The target is a Clp R domain-containing protein from Nocardia uniformis.

Target sequence: MTTVPPAANDATSEPRRDVCSPELLRLLDDALAVADSGGAEQVGIEHIVLAMLLHTRNIPIPALLDIGLDPTIAFARLAEFARREMETRCLTT

Starting antibody Fv, with heavy (HC) and light (LC) chains each numbered sequentially: VH: EVQLVESGGGLVQPGGSLRLSCAASGFTLSRYEMSWVRQAPGKGLEWVANIYRYFDITYYLDSLKGRFTISRDNAKNSLYLQMNSLRAEDTAVYYCARDPPYLFDEDNPWGQGTLVTVSS VL: DIQMTQSPSSLSASVGDRVTITCRASQGYNTDLAWYQQKPGKAPKLLLYATSIRQSGVPSRFSGSGSGTDFTLTISSLQPEDFATYYCQQDDYESETFGQGTKVEIK

The two are predicted to dock like this:
């Protein structure tokens, strides 16, 4: 049996799990997938925004509802728009 | 042409171990969230574990934590499930599957399943 | 850990009927919910993802809706090939959860 901890989150190249919430780690993973699908050389803020719009699990909906905002309809429409935009960019590149 | 093929199932005694393998072809496994899902005979689907695309972060059904380990080998384009301390209630068909599509109208491949039987 | 409860556990219906299956999450406002169809001896087949988006090749008689904790799969006019077991699946940040399934049988 190896004594090495799981290598999945080696600190040399990945966000540290001990200072990032599970929600943030999922968001970053989703953002990397968006960037890769669109052929981007770098992950940018736009990929984080798209990851939030495409997966409502990445949006703090309970906190928004606490202040009287119910974004679910708007998010559904924006998520569909974002998905179509990624398909179009993939086809043109 | 996108395929997942599980192997490694079989008969094992309680307390024993098995390692399941899932070979992917037609796509790059590391670009997708991957899961193991099991189905006991005559029962519903039960998610077992998943692994993230880029950070190799893993999550497990709470009751299986510490006994089962999901991993992958990107060079071999393969997913694994190490199952230890097996119990009769672990008897099921085990599927590997790509998680639902995210951005594009892509396939959602599942393997054919491999049967694990834990019995004395 | 989110629990997913499907209703009904089984139903009998005739070809042409409108069928509605519901799925309730124990918590959360996750719209990233999937629906699967499974026939005996086969792996599940994805029907819908992101609550309402049909997978390619899925007939338009399948539709999904819902928000918050309550989600619905509707088959607008049941066909002979639709007799199967249906599962919902929700993804959250640390786990994925299937509903217990709904068996749709011929009346």
């Amino acid at each position: 049996m190896t004594t090495v901890p799981p290598a999945a989150n080696d600190a040399t190249s990945e966000p540290r799990r001990d200072v990032c919430s599970p929600e943030l780690l999922r968001l970053l993973d989703d953002a990397l997938a968006v960037a890769d699908s669109g052929g981007a050389e770098q992950v940018g803020i736009e990929h984080i925004v798209l990851a939030m719009l495409l997966h409502t699990r990445n949006i703090p909906i309970p906190a928004l509802l606490d202040i009287g905002l119910d974004p679910t309809i708007a998010f559904a429409r924006l998520a569909e728009f974002a998905r179509r935009e990624m398909e179009t960019r993939c086809l043109t590149t | 042409e996108v395929q997942l093929v599980e192997s490694g199932g079989g008969l094992v005694q309680p307390g024993g171990s098995l390692r399941l393998s899932c070979a992917a072809s037609g796509f790059t496994l590391s670009r997708y969230e991957m899961s193991w899902v099991r189905q006991a005979p005559g029962k519903g689907l039960e998610w077992v574990a998943n692994i993230y695309r880029y950070f190799d972060i893993t999550y497990y059904l709470d009751s299986l934590k510490g006994r089962f380990t999901i991993s992958r080998d990107n060079a071999k384009n393969s997913l694994y499930l190490q199952m230890n301390s097996l119990r009769a209630e672990d008897t099921a068909v085990y599927y590997c599957a790509r998680d639902p599509p995210y951005l594009f109208d892509e396939d959602n491949p599942w393997g054919q399943g491999t049967l694990v039987t834990v019995s004395s | 850990d989110i629990q997913m409860t499907q209703s009904p556990s089984s139903l009998s219906a005739s070809v042409g009927d409108r069928v509605t299956i519901t799925c309730r999450a124990s918590q959360g406002y996750n719209t990233d919910l999937a629906w699967y169809q499974q026939k005996p001896g086969k792996a599940p087949k994805l029907l819908l993802y992101a609550t309402s988006i049909r997978q390619s090749g899925v007939p338009s008689r399948f539709s999904g809706s819902g928000s918050g904790t309550d989600f619905t799969l509707t088959i607008s006019s049941l066909q002979p090939e639709d007799f199967a077991t249906y599962y919902c699946q929700q993804d959250d940040y640390e786990s994925e959860t299937f509903g217990q399934g709904t068996k749709v049988e011929i009346k």

Every structure and outcome here reflects a computational prediction of the interface, not a laboratory measurement.

## Round 1: CDR-H2 and CDR-L3

The HC Y54->G/HC Y59->W/LC Y93->M variant is predicted to lose affinity. In the starting design, HC Y54 rests on helical target residues L32 and A33 and hydrogen-bonds to D36, which glycine cannot do. LC Y93 covers target P22, E23 and R26, while HC Y59 only grazes P22. The variant has no reliable placement, so the starting design remains the current lead.

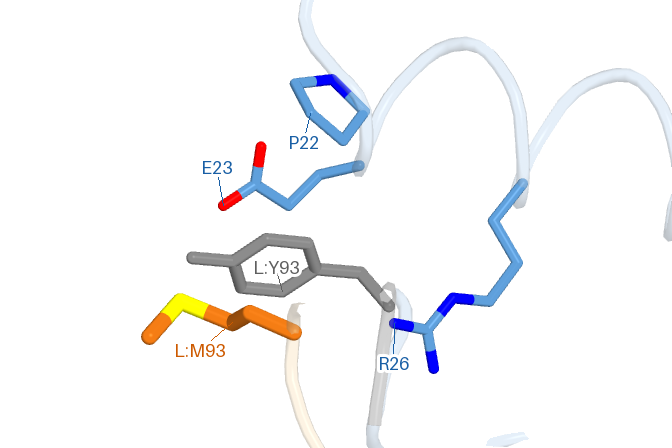
LC Y93->M overlaid on the earlier pose near target P22, E23 and R26, with the old side chain gray, the new one orange and target residues blue. The close-ups each come from a single predicted structure, whose polar contacts are dashed; only those that persist from model to model count as bonds in the text.

## Round 2: CDR-H2

In the HC Y52->F/HC Y54->D variant, predicted recognition of the target is poorer. HC Y52 lies against target R26 and D29, and phenylalanine keeps its ring. Aspartate at HC 54 would bring negative charge near target D29 and D36. Repulsion is plausible, but no dependable pose is available to show it.

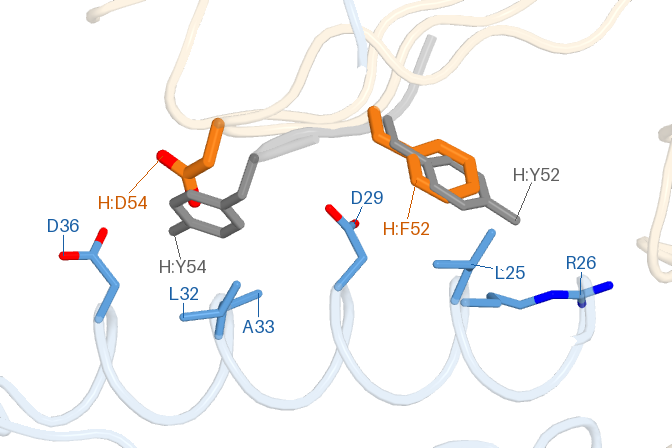
HC Y52->F/HC Y54->D overlaid on the earlier pose near target R26, D29, L32 and D36.

## Round 3: CDR-H2, CDR-H3 and CDR-L3

With HC F55->I/HC L103->W/LC E94->V, modelled association seems to hold, although the binder sits differently. HC 55 leaves target P15, L28, D29 and L32 for L54, and HC 103 trades target V34 and L54 for I59 and F75. LC 94 leaves target P22 and just brushes R26. The new hydrophobic contacts may simply offset the old, and the current lead stays.

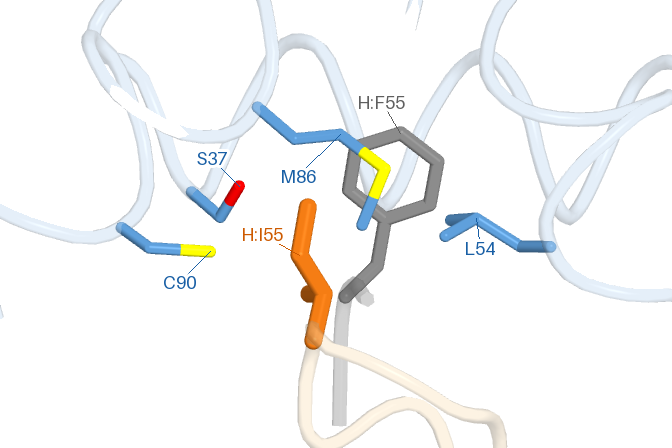
HC F55->I near target S37, L54 and M86, with the old binder overlaid on the new pose.

## Round 4: CDR-H2 and CDR-H3

HC Y52->V/HC Y102->G/HC L103->V probably leaves the binder attached less tightly, according to the prediction. In the current lead, HC Y102 meets target D30 and H55, and HC L103 meets V34 and L54. Shrinking three side chains together may remove too much contact surface, though the variant's pose is unresolved.

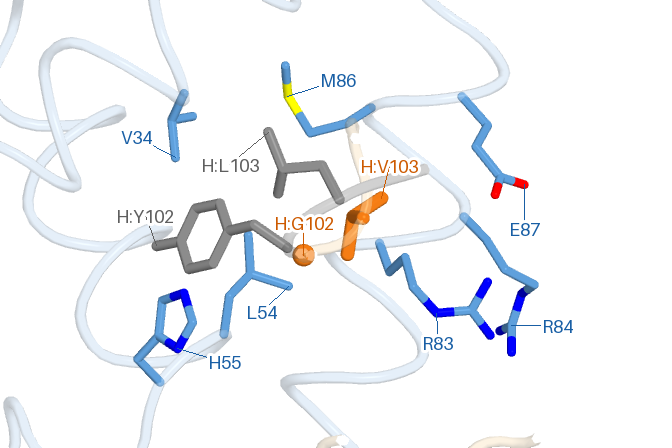
HC L103->V/HC Y102->G overlaid on the earlier pose near target V34, L54 and H55.

## Round 5: CDR-H2, CDR-H3 and CDR-L1

Introduced into the current lead, HC Y52->N/HC F104->R/LC D32->Y produces a predicted loss in binding. HC F104 lies against target S37 and M86, where a charged group may fit poorly. LC D32 hydrogen-bonds to target loop residue H55, and tyrosine is much bulkier. Without a trustworthy pose, the cause stays open.

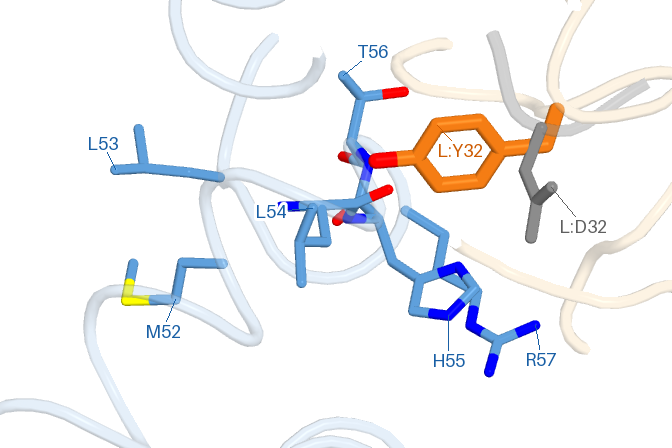
LC D32->Y overlaid on the earlier pose near target L54, H55 and T56.

## Round 6: CDR-H2, CDR-H3 and CDR-L1

Comparing HC Y52->V/HC Y102->W/LC Y29->I with the current lead, the variant is expected to bind more weakly. It enlarges the HC 102 ring beside target D30 and H55 and removes two others, including LC Y29 against helical target I61 and L65. Its placement is uncertain, so these effects cannot be separated.

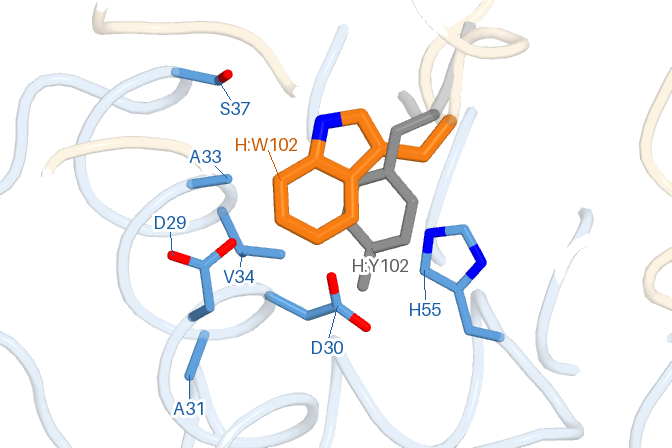
HC Y102->W overlaid on the earlier pose near target D30, V34 and H55.

## Round 7: CDR-H3 and CDR-L3

The HC Y102->S/LC Y93->F variant is predicted to roughly keep the current lead's affinity. Phenylalanine could preserve the ring contact with target P22, E23 and R26, but serine gives up the ring beside D30 and H55. The pose is doubtful and contacts do not explain the tie. Neither substitution is kept.

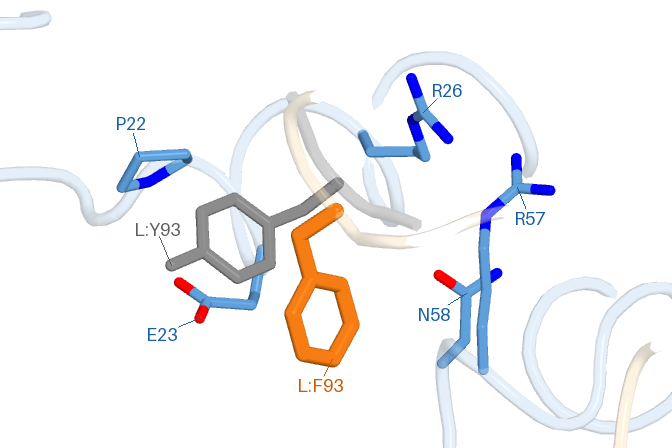
LC Y93->F near target P22, E23 and R26.

## Round 8: CDR-H1, CDR-H2 and CDR-L1

In the HC R31->N/HC F55->V/LC D32->Q variant, computed recognition is poorer. Asparagine cannot maintain the HC R31 salt bridge to target D36, and valine offers less surface than HC F55 to target L28 and L32. The LC 32 hydrogen bond to target H55 may also suffer, but no clear pose emerges.

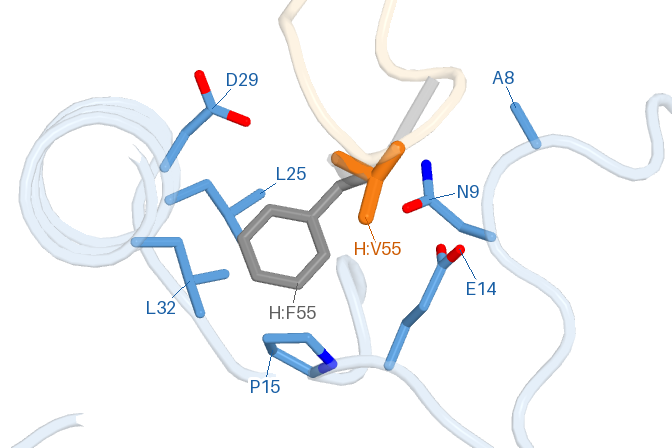
HC F55->V overlaid on the earlier pose near target P15, D29 and L32.

## Round 9: CDR-H3 and CDR-L3

With HC L103->Q/LC Y93->F, predicted association seems to deteriorate, and the binder finds no definite position. Glutamine puts a polar amide where leucine meets target V34 and L54. LC Y93->F also appears in the tie of round 7, so suspicion falls on glutamine, though neither round isolates it.

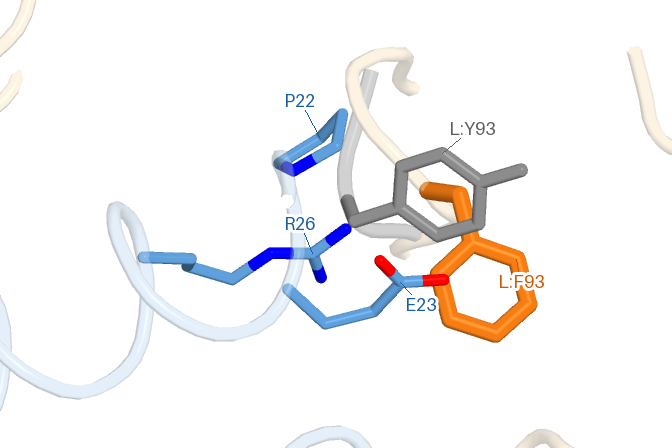
LC Y93->F overlaid on the earlier pose near target P22, E23 and R26.

## Round 10: CDR-H1, CDR-H2 and CDR-L1

HC E33->K/HC Y54->H/LC D32->T probably leaves the binder attached more tightly in the model, and becomes the current lead. HC E33 sits near the like-charged target D29, so lysine may relieve repulsion despite making no lasting contact. HC H54 retains the backbone hydrogen bond to target D29 and contact with L32, but loses A33 and D36. LC T32 exchanges the bond to target H55 for contact with L54.

The pose also shifts: HC F55 reaches target L25, HC I57 and Y59 engage R26, and LC T31 releases T56. No single substitution can take the credit.

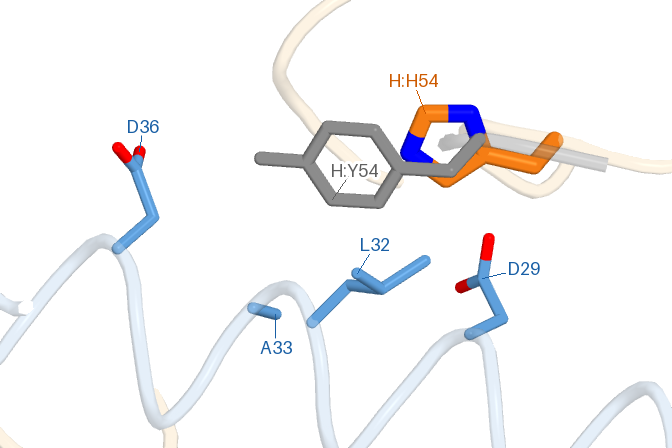
HC Y54->H near target D29, L32, A33 and D36.

## Round 11: CDR-H3

Introduced into the current lead, HC Y102->F/HC F104->Y produces a predicted gain in binding, and both substitutions are carried forward. HC 102 loses its hydrogen bond to target D30 and swaps A33 for V34, while still touching D30 and L54. HC 104 adds target S37 and G38 to R83 and M86, and HC E106 gains a hydrogen bond to S37. The hydroxyl may suit this more polar edge better than the site between target V34 and L54.

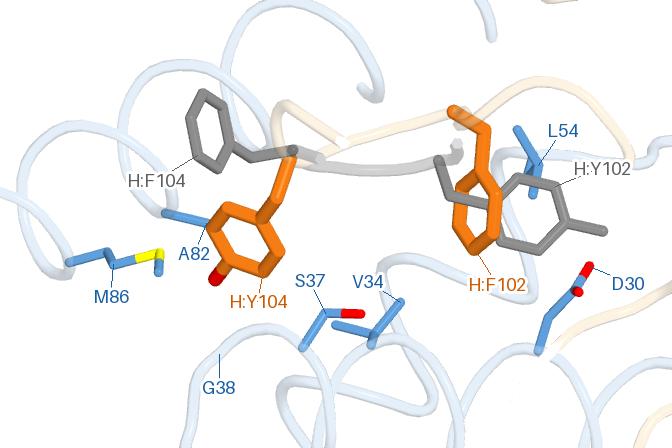
HC F104->Y/HC Y102->F near target D30, V34, S37, L54 and M86.

## Round 12: CDR-L1 and CDR-L3

Set against the current lead, LC T31->Y/LC D91->E is expected to bind far more weakly. LC T31 hydrogen-bonds to the backbone of target L53 and L54 and nestles against L54, T72 and F75. Tyrosine retains only a backbone bond to L54 and contact with T72, suggesting it is too large. LC 91, previously unengaged, merely skims target H55. LC Y29 also loses its hydrogen bond to target D70, and LC E94 its salt bridge to R26.

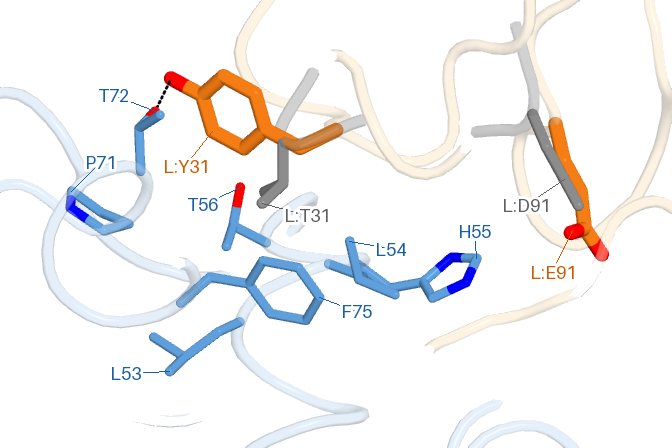
LC T31->Y/LC D91->E near target L53, L54, H55, T72 and F75.

## Round 13: CDR-H2 and CDR-L3

The HC R53->P/LC E94->Y variant is predicted to lose much of its affinity. In the current lead, HC R53 forms salt bridges with target D29 and D30, and LC E94 with target R26 and R57. Both charges disappear, and proline also lacks a backbone NH. Lost charge pairing is a likely cause, though the variant cannot be placed reliably.

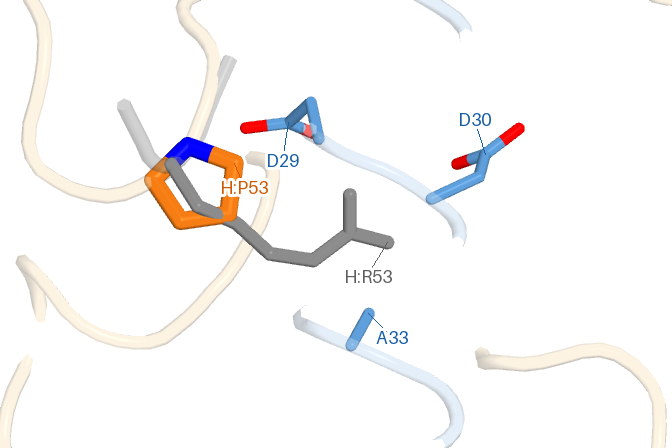
HC R53->P overlaid on the earlier pose near target D29, D30 and A33.

## Round 14: CDR-H2 and CDR-H3

In the HC R53->V/HC Y104->W variant, modelled recognition is far poorer. Valine hardly reaches target D29 and forms no salt bridges. Tryptophan keeps target G38 and R83 and gains A82, but loses S37 and M86. Together with round 13, this suggests that the acidic pair favors arginine, although neither round changes it alone.

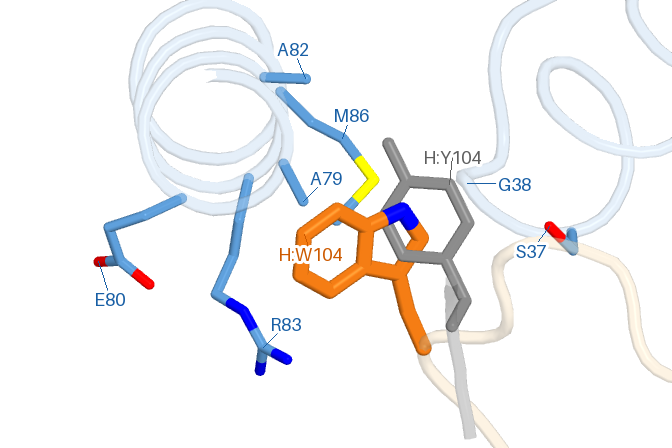
HC Y104->W near target S37, G38, A82, R83 and M86.

## Round 15: CDR-H2 and CDR-L1

With HC H54->M/LC Y29->R/LC T31->H, predicted association seems to deteriorate sharply. Methionine preserves the contacts with target D29 and L32. Arginine at LC 29 abandons target I61, L65, D70, P71 and T72 and approaches the like-charged R57. Histidine at LC 31 loses the bonds to the target L53 and L54 backbone. These losses point to CDR-L1, although HC R53 and F55 also shed contacts.

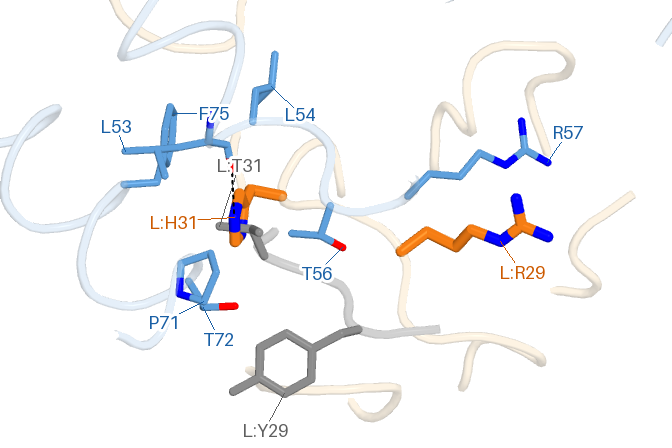
LC T31->H/LC Y29->R near target L53, L54, R57, P71 and T72.

## Round 16: CDR-H2 and CDR-H3

HC Y52->P/HC L103->V probably leaves the binder holding the target more tightly, as modelled, and becomes the current lead. Proline keeps the contacts with target R26 and D29, and might stiffen the loop. Valine keeps target V34, A79 and a backbone hydrogen bond to R83, and adds F75. HC N50 replaces HC Y59 in hydrogen-bonding to target R26. HC L103->V also appears in the predicted loss of round 4, so its value may depend on its neighbors.

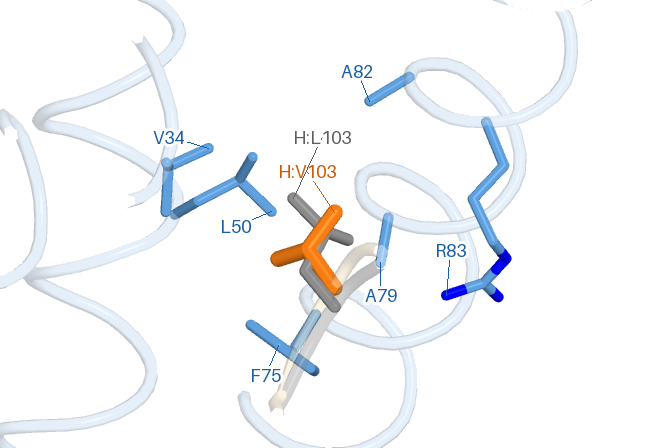
HC L103->V near target V34, F75, A79 and R83.

## Round 17: CDR-H2 and CDR-L1

Introduced into the current lead, HC F55->R/LC Y29->S produces a large predicted loss in binding. HC F55 covers target L25, L28, D29 and L32, a mostly nonpolar patch. LC Y29 touches target I61 and P71 and hydrogen-bonds to D70, a span serine is unlikely to cover. Losing both rings plausibly explains the result, though no credible pose remains.

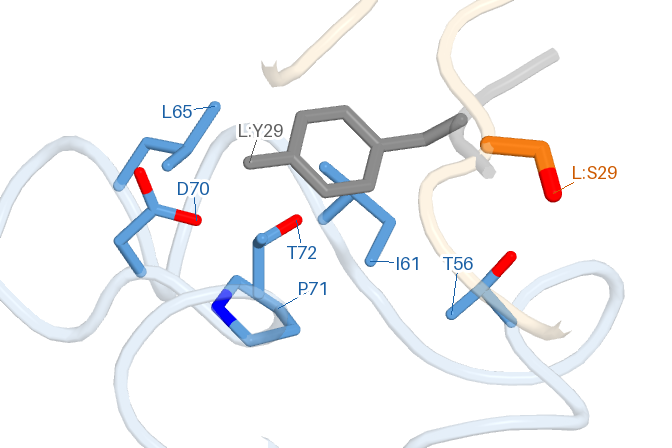
LC Y29->S overlaid on the earlier pose near target I61, D70 and P71.

## What the predictions favor

The best design is the round 16 variant, with a confidently modelled interface and far better predicted binding than the start. It carries HC E33->K/HC Y52->P/HC Y54->H/HC Y102->F/HC L103->V/HC F104->Y/LC D32->T.

Final sequence: VH: EVQLVESGGGLVQPGGSLRLSCAASGFTLSRYKMSWVRQAPGKGLEWVANIPRHFDITYYLDSLKGRFTISRDNAKNSLYLQMNSLRAEDTAVYYCARDPPFVYDEDNPWGQGTLVTVSS VL: DIQMTQSPSSLSASVGDRVTITCRASQGYNTTLAWYQQKPGKAPKLLLYATSIRQSGVPSRFSGSGSGTDFTLTISSLQPEDFATYYCQQDDYESETFGQGTKVEIK

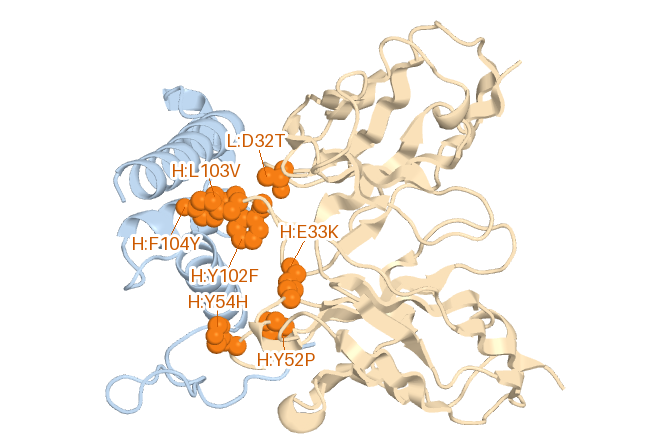
The final complex, with the target pale blue, the binder pale orange and side chains that differ from the start as orange spheres.

Along the target's acidic helix, the predictions favor arginine at HC 53 for D29 and D30 and at HC 31 for D36, with phenylalanine at HC 55 over the leucines. Proline at HC 52 and histidine at HC 54 fit alongside. The hydrophobic surface of target V34, L54, F75 and A79 suits HC F102 and V103, with HC Y104 at its polar edge. On the light chain, they favor tyrosine at LC 29, compact threonines at LC 31 and 32, and acidic LC 92 and 94 facing target R57.

They disfavor acidic residues near target D29, positive charge at LC 29 or HC 55, bulky rings at LC 31, and removal of HC R53. Because every substitution is tested alongside others, these preferences remain inferences.